The starting design is a 126-residue nanobody directed at the Na+-translocating membrane potential-generating system MpsC domain-containing protein from Bacillales.

Target sequence: MTVSTSKLSQTIKKDLAYLYNRVNQEIYGTGVKKQRIETFDDRVIIFAQHKRVQALHMLSQNFHHLTISVDSALIVEFKSLFKGMIEDALHLKVRTILKDYDPVTEEACTIIYFEE

Starting design: EVQLVESGGGLVQPGGSLRLSCAASGFSFSEIYYIHWVRRAPGKGEELVARLSSNRPLTYYADSVKGRFTISADISKNTAYLQMNSLRVEDTAVYYCARFRIRYSGGDFVLVPEHWGQGTLVTVSS

Predicted complex (target, then binder):
Amino acid sequence: MTVSTSKLSQTIKKDLAYLYNRVNQEIYGTGVKKQRIETFDDRVIIFAQHKRVQALHMLSQNFHHLTISVDSALIVEFKSLFKGMIEDALHLKVRTILKDYDPVTEEACTIIYFEE
Amino acid sequence: EVQLVESGGGLVQPGGSLRLSCAASGFSFSEIYYIHWVRRAPGKGEELVARLSSNRPLTYYADSVKGRFTISADISKNTAYLQMNSLRVEDTAVYYCARFRIRYSGGDFVLVPEHWGQGTLVTVSS
Repeated sequence: MTVSTSKLSQTIKKDLAYLYNRVNQEIYGTGVKKQRIETFDDRVIIFAQHKRVQALHMLSQNFHHLTISVDSALIVEFKSLFKGMIEDALHLKVRTILKDYDPVTEEACTIIYFEE
Repeated sequence: EVQLVESGGGLVQPGGSLRLSCAASGFSFSEIYYIHWVRRAPGKGEELVARLSSNRPLTYYADSVKGRFTISADISKNTAYLQMNSLRVEDTAVYYCARFRIRYSGGDFVLVPEHWGQGTLVTVSS
């Protein structure tokens, strides 16, 4: 008995999108929009848009270097939490997560490398 | 020896309800596994109806059953359930409980079947 893999792959992408949104809500206090997930030979890439943490937006003119450091720390926390959620919920081992966020355009990119 | 045994199928009128059970042995739902309910209607392929992480509240429902079906698990009884309400003639199918594992291979997510039950027949008819 075989279930169609195309429908199940879309289901797993929906689960991954859900987990991403939960982490984004926890770390940045907001969900995401314009989310898109692309699969490649050895990695998955997630594109999303979301607002910068409001406090960082307000501090950016007078405390630029501090806000950059906090943005970086939030990415570190995001990657740690997201890896844990993927491994717990999907039973997939994550080798590494690469991530960046541009607060000017509000664009985020996250790349997931899975272990075999 | 891992086994999944479905029960609770039968004949029911449209608008009725049934609760399917999936008793597991040889492994524990306290571990993290994906438990699926899959159905096969006469003359049709398999359809994923619902999915639950065995010890986490991550669920999925097919659009055709959202709001009518509820998947759950009782870890202490090592049993998963599918509560089916407001049943329709098109819900007539053999319902299988299945354990799948997710892998990332060949540039996509792949579900690898590990264990299937024998199925339980649900017939919705006047």

The binder's CDR3 lies across the target's helices and strands, CDR1 meets the region around target His91, and CDR2 rests on the helix bearing target Asp15. The framework holds the target's N-terminus. Numbering is sequential along each chain, not by an antibody scheme. However plausible, the structures and binding effects here are computed, not measured.

## Round 1

Problem: Binder Ile32 touches target Asp88 and His91, Phe109 sits among target Ile12, Leu16, Val44, Leu92 and Phe114, and Leu111 meets target Leu8 and Ile12. After Ile32→Ser/Phe109→Ile/Leu111→Trp, how well does the nanobody bind?

Solution: Far less well, by prediction, so the start remains the current lead. No reliable pose emerges to show which substitution is responsible.

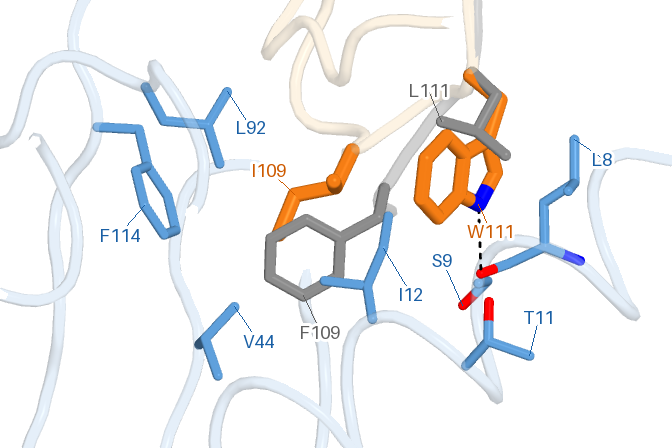
Phe109→Ile/Leu111→Trp near target Leu8, Ile12 and Phe114, with old side chains gray, new ones orange and target residues blue. These views use one predicted model apiece and draw its polar contacts as dashes; the description keeps to bonds found in a majority of the models.

## Round 2

Problem: Binder Ile32 rests on target Asp88 and His91, while Arg56 only grazes target Asp88, and Phe100 target Val3. Would dropping Ile32→Ser/Arg56→Pro/Phe100→Leu from the panel mean missing a better binder?

Solution: Yes, predicted binding is far better, and all three substitutions carry forward. Pro56 nestles against target Tyr18, Leu19, Arg22 and Ala89, Leu100 engages target Val3, and Ser32 makes only faint contact. Proline's compact ring plausibly suits that largely nonpolar patch, though its contribution is not isolated.

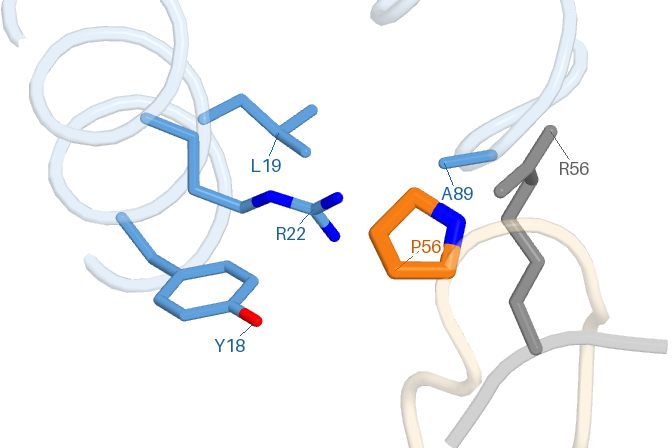
Arg56→Pro by target Tyr18, Leu19, Arg22 and Ala89, with the old binder laid onto the new pose.

## Round 3

Problem: Binder Arg51 and Ser53 hydrogen-bond to the backbone of target Leu90 and Ala89, respectively. Leu58 touches both, plus target Asp15 and Tyr18. Is Arg51→Tyr/Ser53→Met/Leu58→Val worse at binding than the current lead?

Solution: Yes, it is predicted to be far worse. Tyr51 bonds to target Asp15 and Met53 covers target Ala89 and Leu90, but Val58 scarcely reaches the target. The lost packing and backbone bonds probably outweigh the gains.

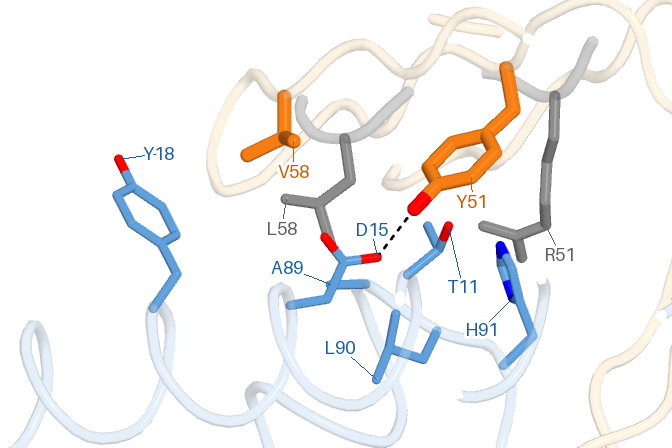
Arg51→Tyr/Leu58→Val near target Thr11, Asp15 and Tyr18.

## Round 4

Problem: Binder Tyr34 touches target His91, and Ile102 target Ile12 and Leu92. Tyr104 lies against target Thr39, Val44, Phe114 and their neighbours, hydrogen-bonding to the backbone of target Phe40 and Arg43. How would binding shift with Tyr34→Phe/Ile102→Phe/Tyr104→Arg?

Solution: It is expected to weaken greatly. Both phenylalanines add nonpolar contacts, but Arg104, while bonding to the backbone of target Phe40 and Asp41, loses Thr39, Arg43 and Val44. A flexible, charged chain may replace the ring poorly.

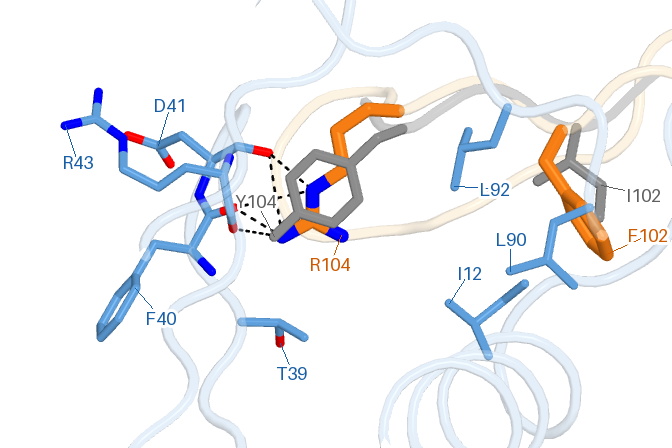
Ile102→Phe/Tyr104→Arg near target Ile12, Phe40, Asp41 and Leu92.

## Round 5

Problem: Binder Leu100 contacts target Val3, Tyr104 grips the target's Thr39–Val44 segment, and Gly106 skims target Asp41. After Leu100→His/Tyr104→Arg/Gly106→Asn, how well does the nanobody bind?

Solution: Modelled binding is much poorer, with no dependable pose. Losing the leucine and tyrosine packing is a possible cause.

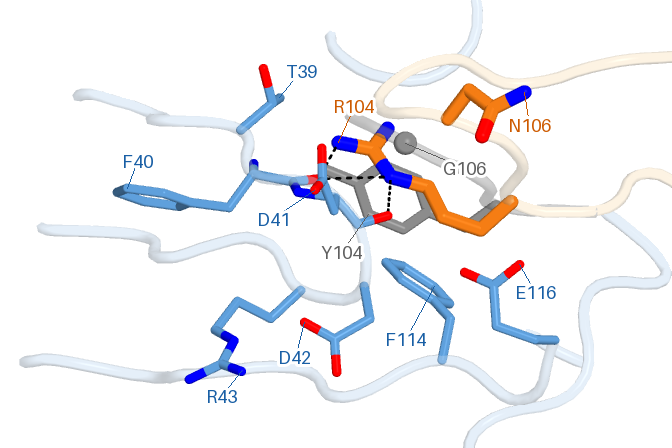
Tyr104→Arg/Gly106→Asn with target Phe40, Asp41 and Arg43.

## Round 6

Problem: Binder Ser53 bonds to target Ala89, Gly107 pairs backbones with target Asp41, and Phe109 contacts target Ser9, Ile12, Leu92 and Phe114. Would skipping Ser53→Gly/Gly107→Arg/Phe109→Glu mean missing a better binder?

Solution: No, predicted binding falls steeply. The pose is uncertain, but a carboxylate would probably be costly in Phe109's hydrophobic site.

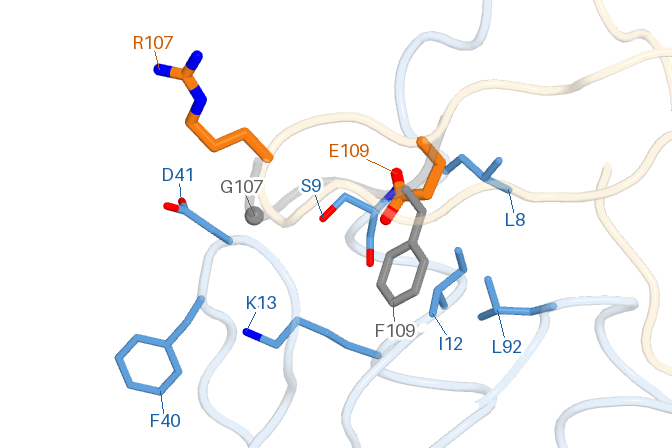
Gly107→Arg/Phe109→Glu with target Ile12, Asp41 and Leu92.

## Round 7

Problem: Binder Ser54 and Asn55 brush target Asp88 and Ala89, while Ile102 sits against target Ile12 and Leu92. Does Ser54→Glu/Asn55→Ile/Ile102→Tyr bind worse than the current lead?

Solution: Yes, far worse in the prediction. Tyr102 adds contacts with target Leu8, Leu90 and His91, Glu54 finds no lasting partner, and Ile55 stays peripheral. The framework loses contacts with target Val3, Ser4 and Thr5, so the larger ring may be shifting the binder.

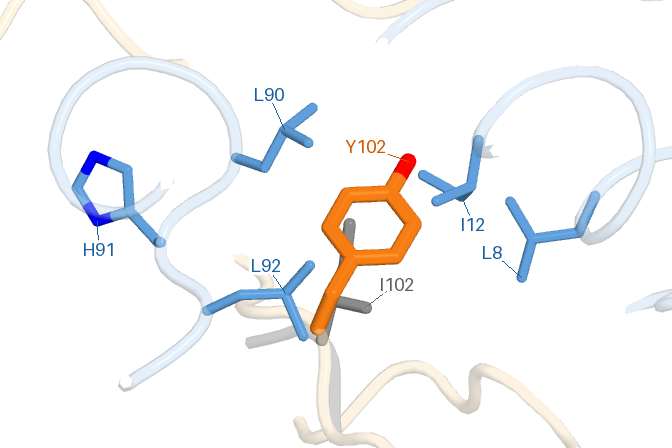
Ile102→Tyr among target Leu8, Ile12, Leu90 and Leu92.

## Round 8

Problem: Binder Tyr34 touches target His91, Arg51 bonds to target Leu90, and Tyr104 bonds to target Phe40 and Arg43. How would binding shift with Tyr34→His/Arg51→Pro/Tyr104→Leu?

Solution: It is predicted to weaken sharply. His34 keeps its partner, Pro51 has no steady one, and Leu104 retains some packing but neither hydrogen bond. The missing hydroxyl may matter, and proline may also distort the binder's strand.

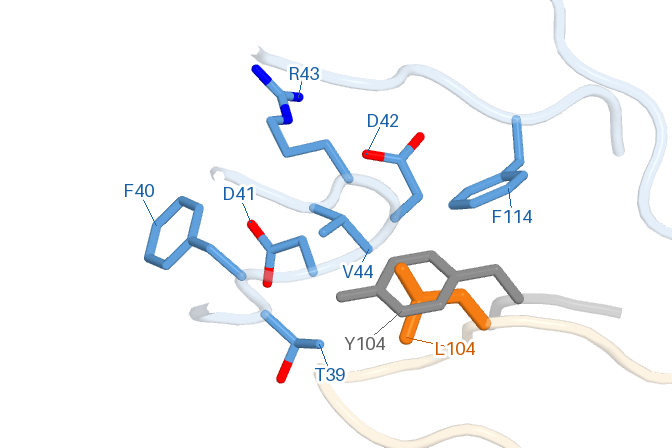
Tyr104→Leu near target Thr39, Phe40, Arg43 and Phe114.

## Round 9

Problem: Binder Ser32 and Asn55 lightly touch the region of target Asp88, and Thr59 grazes target Thr11. After Ser32→Thr/Asn55→Val/Thr59→Ile, how well does the nanobody bind?

Solution: Less well, by prediction. Thr32 and Val55 remain marginal, Ile59 makes no stable contact, and the framework's backbone bonds to target Ser4 disappear. The local contacts offer little explanation.

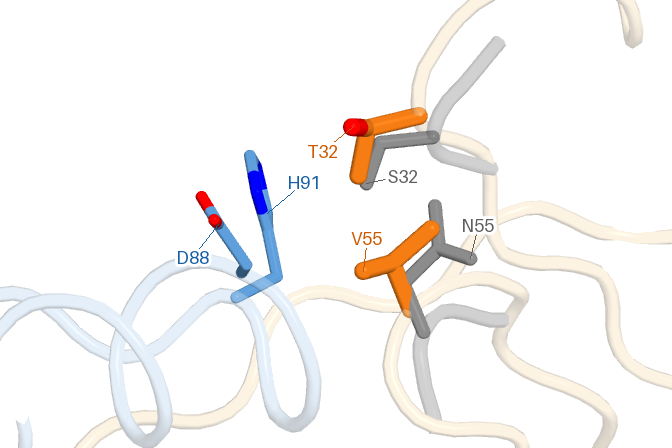
Ser32→Thr/Asn55→Val beside target Asp88 and His91.

## Round 10

Problem: Binder Leu58 spans target Asp15, Tyr18, Ala89 and Leu90. Phe109 reaches from target Ser9 to Phe114, and Pro113 touches target Met1. Would omitting Leu58→Met/Phe109→His/Pro113→Val mean missing a better binder?

Solution: No, computed binding declines greatly. Met58 adds target Leu19 and Val113 gains a backbone bond to target Met1, but His109 lets go of target Ser9 and Phe114. The smaller, more polar ring probably fills that site poorly.

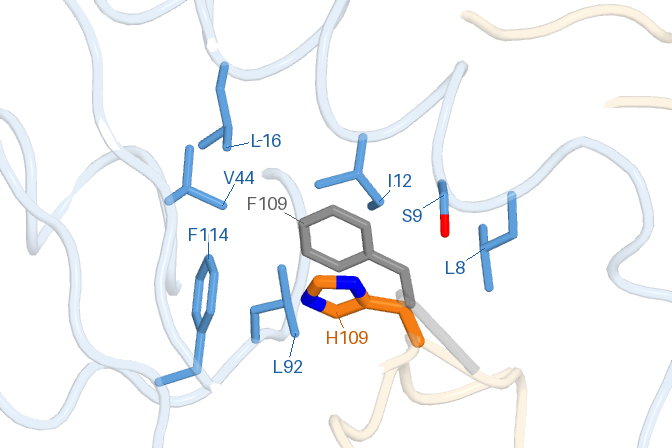
Phe109→His among target Ser9, Ile12, Leu92 and Phe114.

## Round 11

Problem: Binder Arg103 touches target Glu116, Gly107 bonds to target Asp41, and Phe109 lies among target Ile12, Leu92 and Phe114. Is Arg103→Thr/Gly107→His/Phe109→Leu worse at binding than the current lead?

Solution: Yes, it is modelled as far worse and cannot be placed reliably. CDR3 may need glycine's flexibility, phenylalanine's shape, or both.

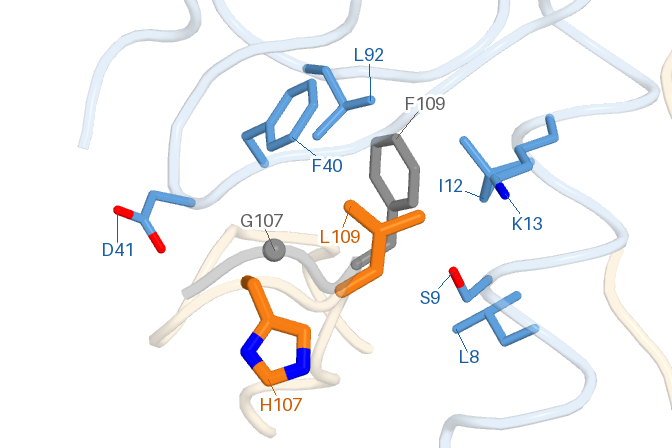
Gly107→His/Phe109→Leu with target Ile12, Asp41 and Leu92.

## Round 12

Problem: Binder Tyr34 meets target His91, Asn55 skims target Asp88 and Ala89, and Leu100 contacts target Val3. How would binding shift with Tyr34→His/Asn55→Phe/Leu100→Lys?

Solution: A large weakening is predicted. Without a trustworthy pose the cause stays open, though lysine's charge seems ill suited to a valine partner.

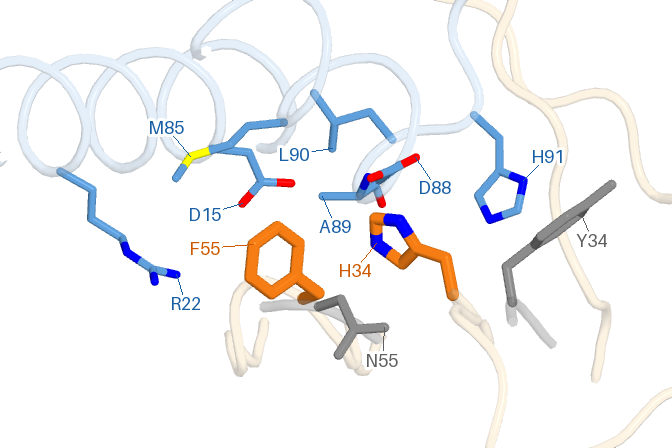
Tyr34→His/Asn55→Phe with target Asp88, Ala89 and His91.

## Round 13

Problem: Binder Tyr104 lies along the target's Thr39–Val44 segment, while Asn55 just reaches target Asp88 and Ala89, and Gly106 target Asp41. After Asn55→Tyr/Tyr104→Arg/Gly106→Tyr, how well does the nanobody bind?

Solution: It is expected to bind much less well. Arg104 makes only a bond to the backbone of target Asp41, and neither new tyrosine gains a firm hold. Nearby acidic residues apparently do not make this a good site for arginine.

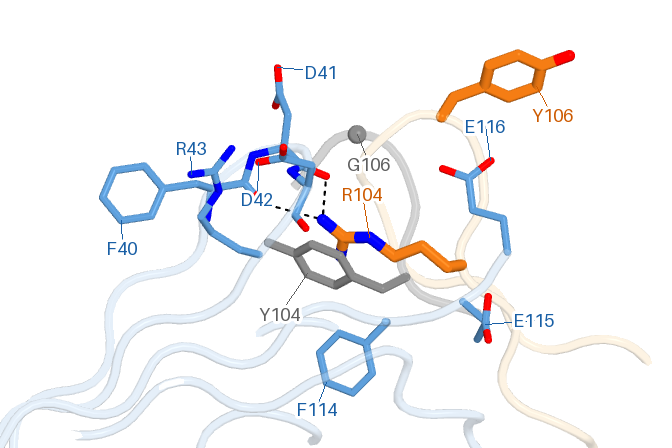
Tyr104→Arg/Gly106→Tyr near target Asp41, Asp42 and Phe114.

## Round 14

Problem: Binder Tyr34 touches target His91, Gly107 bonds to target Asp41, and Phe109 contacts target Ser9, Ile12, Leu92 and Phe114. Would dropping Tyr34→Asn/Gly107→His/Phe109→Trp mean missing a better binder?

Solution: No, predicted binding declines. Asn34 bonds to the backbone of target Ala89, but His107 disengages. Trp109 keeps target Ile12 and Phe114 while trading Ser9 and Leu92 for Leu8 and Asp42. That partial fit may explain why the loss is milder than in the other variants so far that replace Phe109.

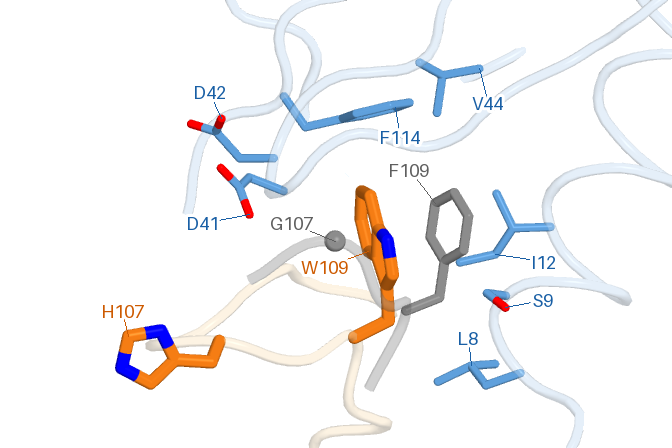
Gly107→His/Phe109→Trp near target Ile12, Asp41 and Phe114.

## Round 15

Problem: Binder Arg51 bonds to target Leu90, Leu100 rests on target Val3, and Asp108 bonds to target Ser9. Does Arg51→Lys/Leu100→Phe/Asp108→Arg bind worse than the current lead?

Solution: Yes, far worse by computation. No pose is convincing, so disruption of those hydrogen bonds is only a guess.

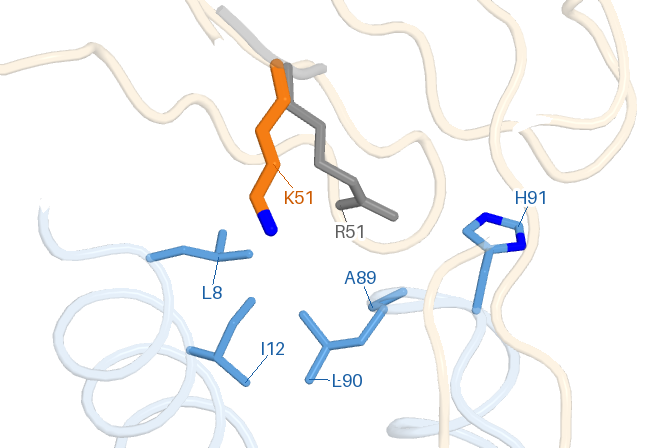
Arg51→Lys near target Ala89, Leu90 and His91, with the variant laid onto the earlier design's pose.

## Round 16

Problem: Binder Ser54 grazes target Asp88 and Ala89, Tyr104 bonds to target Phe40 and Arg43, and Phe109 reaches target Leu92 and Phe114. How would binding shift with Ser54→Arg/Tyr104→Gln/Phe109→Tyr?

Solution: It is predicted to weaken greatly. Arg54 finds no steady partner, Gln104 bonds to target Asp41 instead and packs less, and Tyr109 loses target Leu92 and Phe114. Even an added hydroxyl may be unwelcome in that hydrophobic site.

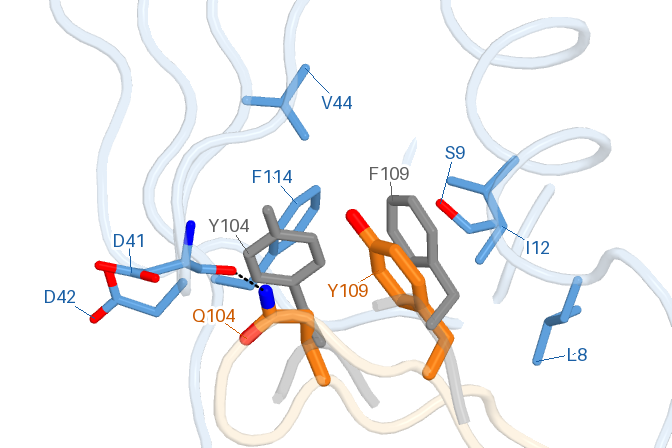
Tyr104→Gln/Phe109→Tyr near target Ile12, Asp41 and Phe114.

## Round 17

Problem: Binder Tyr34 touches target His91, Ser53 bonds to the backbone of target Ala89, and Ile102 contacts target Ile12 and Leu92. After Tyr34→Phe/Ser53→Val/Ile102→Leu, how well does the nanobody bind?

Solution: Far better, by prediction, and all three substitutions are kept. Phe34 and Leu102 retain the same partners, while Val53 trades the hydrogen bond for packing against target Ala89. Binder Ser32 and Tyr60 gain hydrogen bonds to target Asp88 and Ser6, respectively. A closer nonpolar fit is plausible, but no single substitution can take the credit.

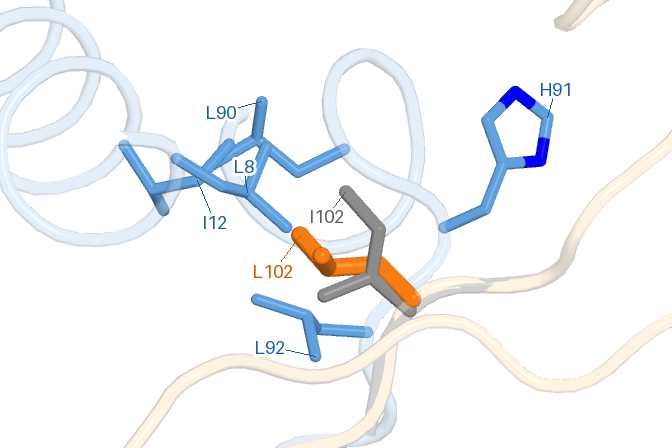
Ile102→Leu among target Leu8, Ile12, Leu90 and Leu92.

## What this target wants

The best predicted binder is the round 17 design, which differs from the start by Ile32→Ser/Tyr34→Phe/Ser53→Val/Arg56→Pro/Phe100→Leu/Ile102→Leu.

Final design: EVQLVESGGGLVQPGGSLRLSCAASGFSFSESYFIHWVRRAPGKGEELVARLVSNPPLTYYADSVKGRFTISADISKNTAYLQMNSLRVEDTAVYYCARLRLRYSGGDFVLVPEHWGQGTLVTVSS

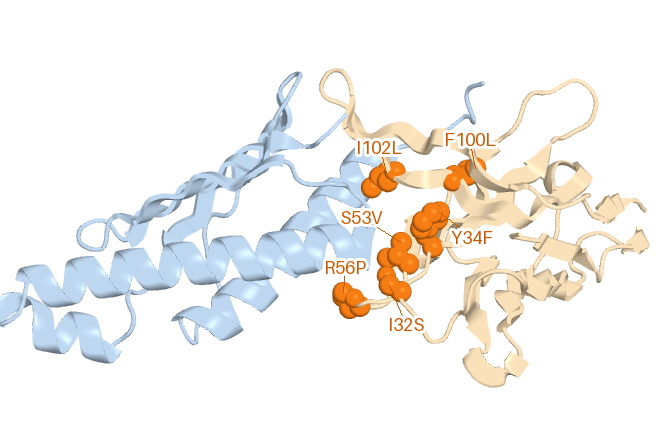
The final complex, with the target pale blue, the binder pale orange and side chains that differ from the start as orange spheres.

The predictions favor two aromatic anchors in CDR3. Tyr104 combines ring packing with hydrogen bonds to the backbone of target Phe40 and Arg43, and Phe109 fills the hydrophobic site formed by target Ile12, Leu16, Leu92 and Phe114. Between them, Gly106 and Gly107 pair backbones with target Asp41, and Asp108 bonds to target Ser9.

Around these anchors, they favor nonpolar side chains of moderate size: Pro56 against target Tyr18 and Leu19, Leu58 against target Asp15 and Tyr18, Val53 against target Ala89, and Leu102 against target Ile12 and Leu92. Phe34 covers target His91, while the small, polar Ser32 and Asn55 bond to target Asp88. The framework pairs backbones with target Ser4, a contact that many weaker variants lose in whole or part.

The predictions disfavor replacing either anchor or those glycines, putting large rings at binder position 102, and bringing charge into hydrophobic sites. Because every round combines substitutions, these preferences remain inferences at each individual position.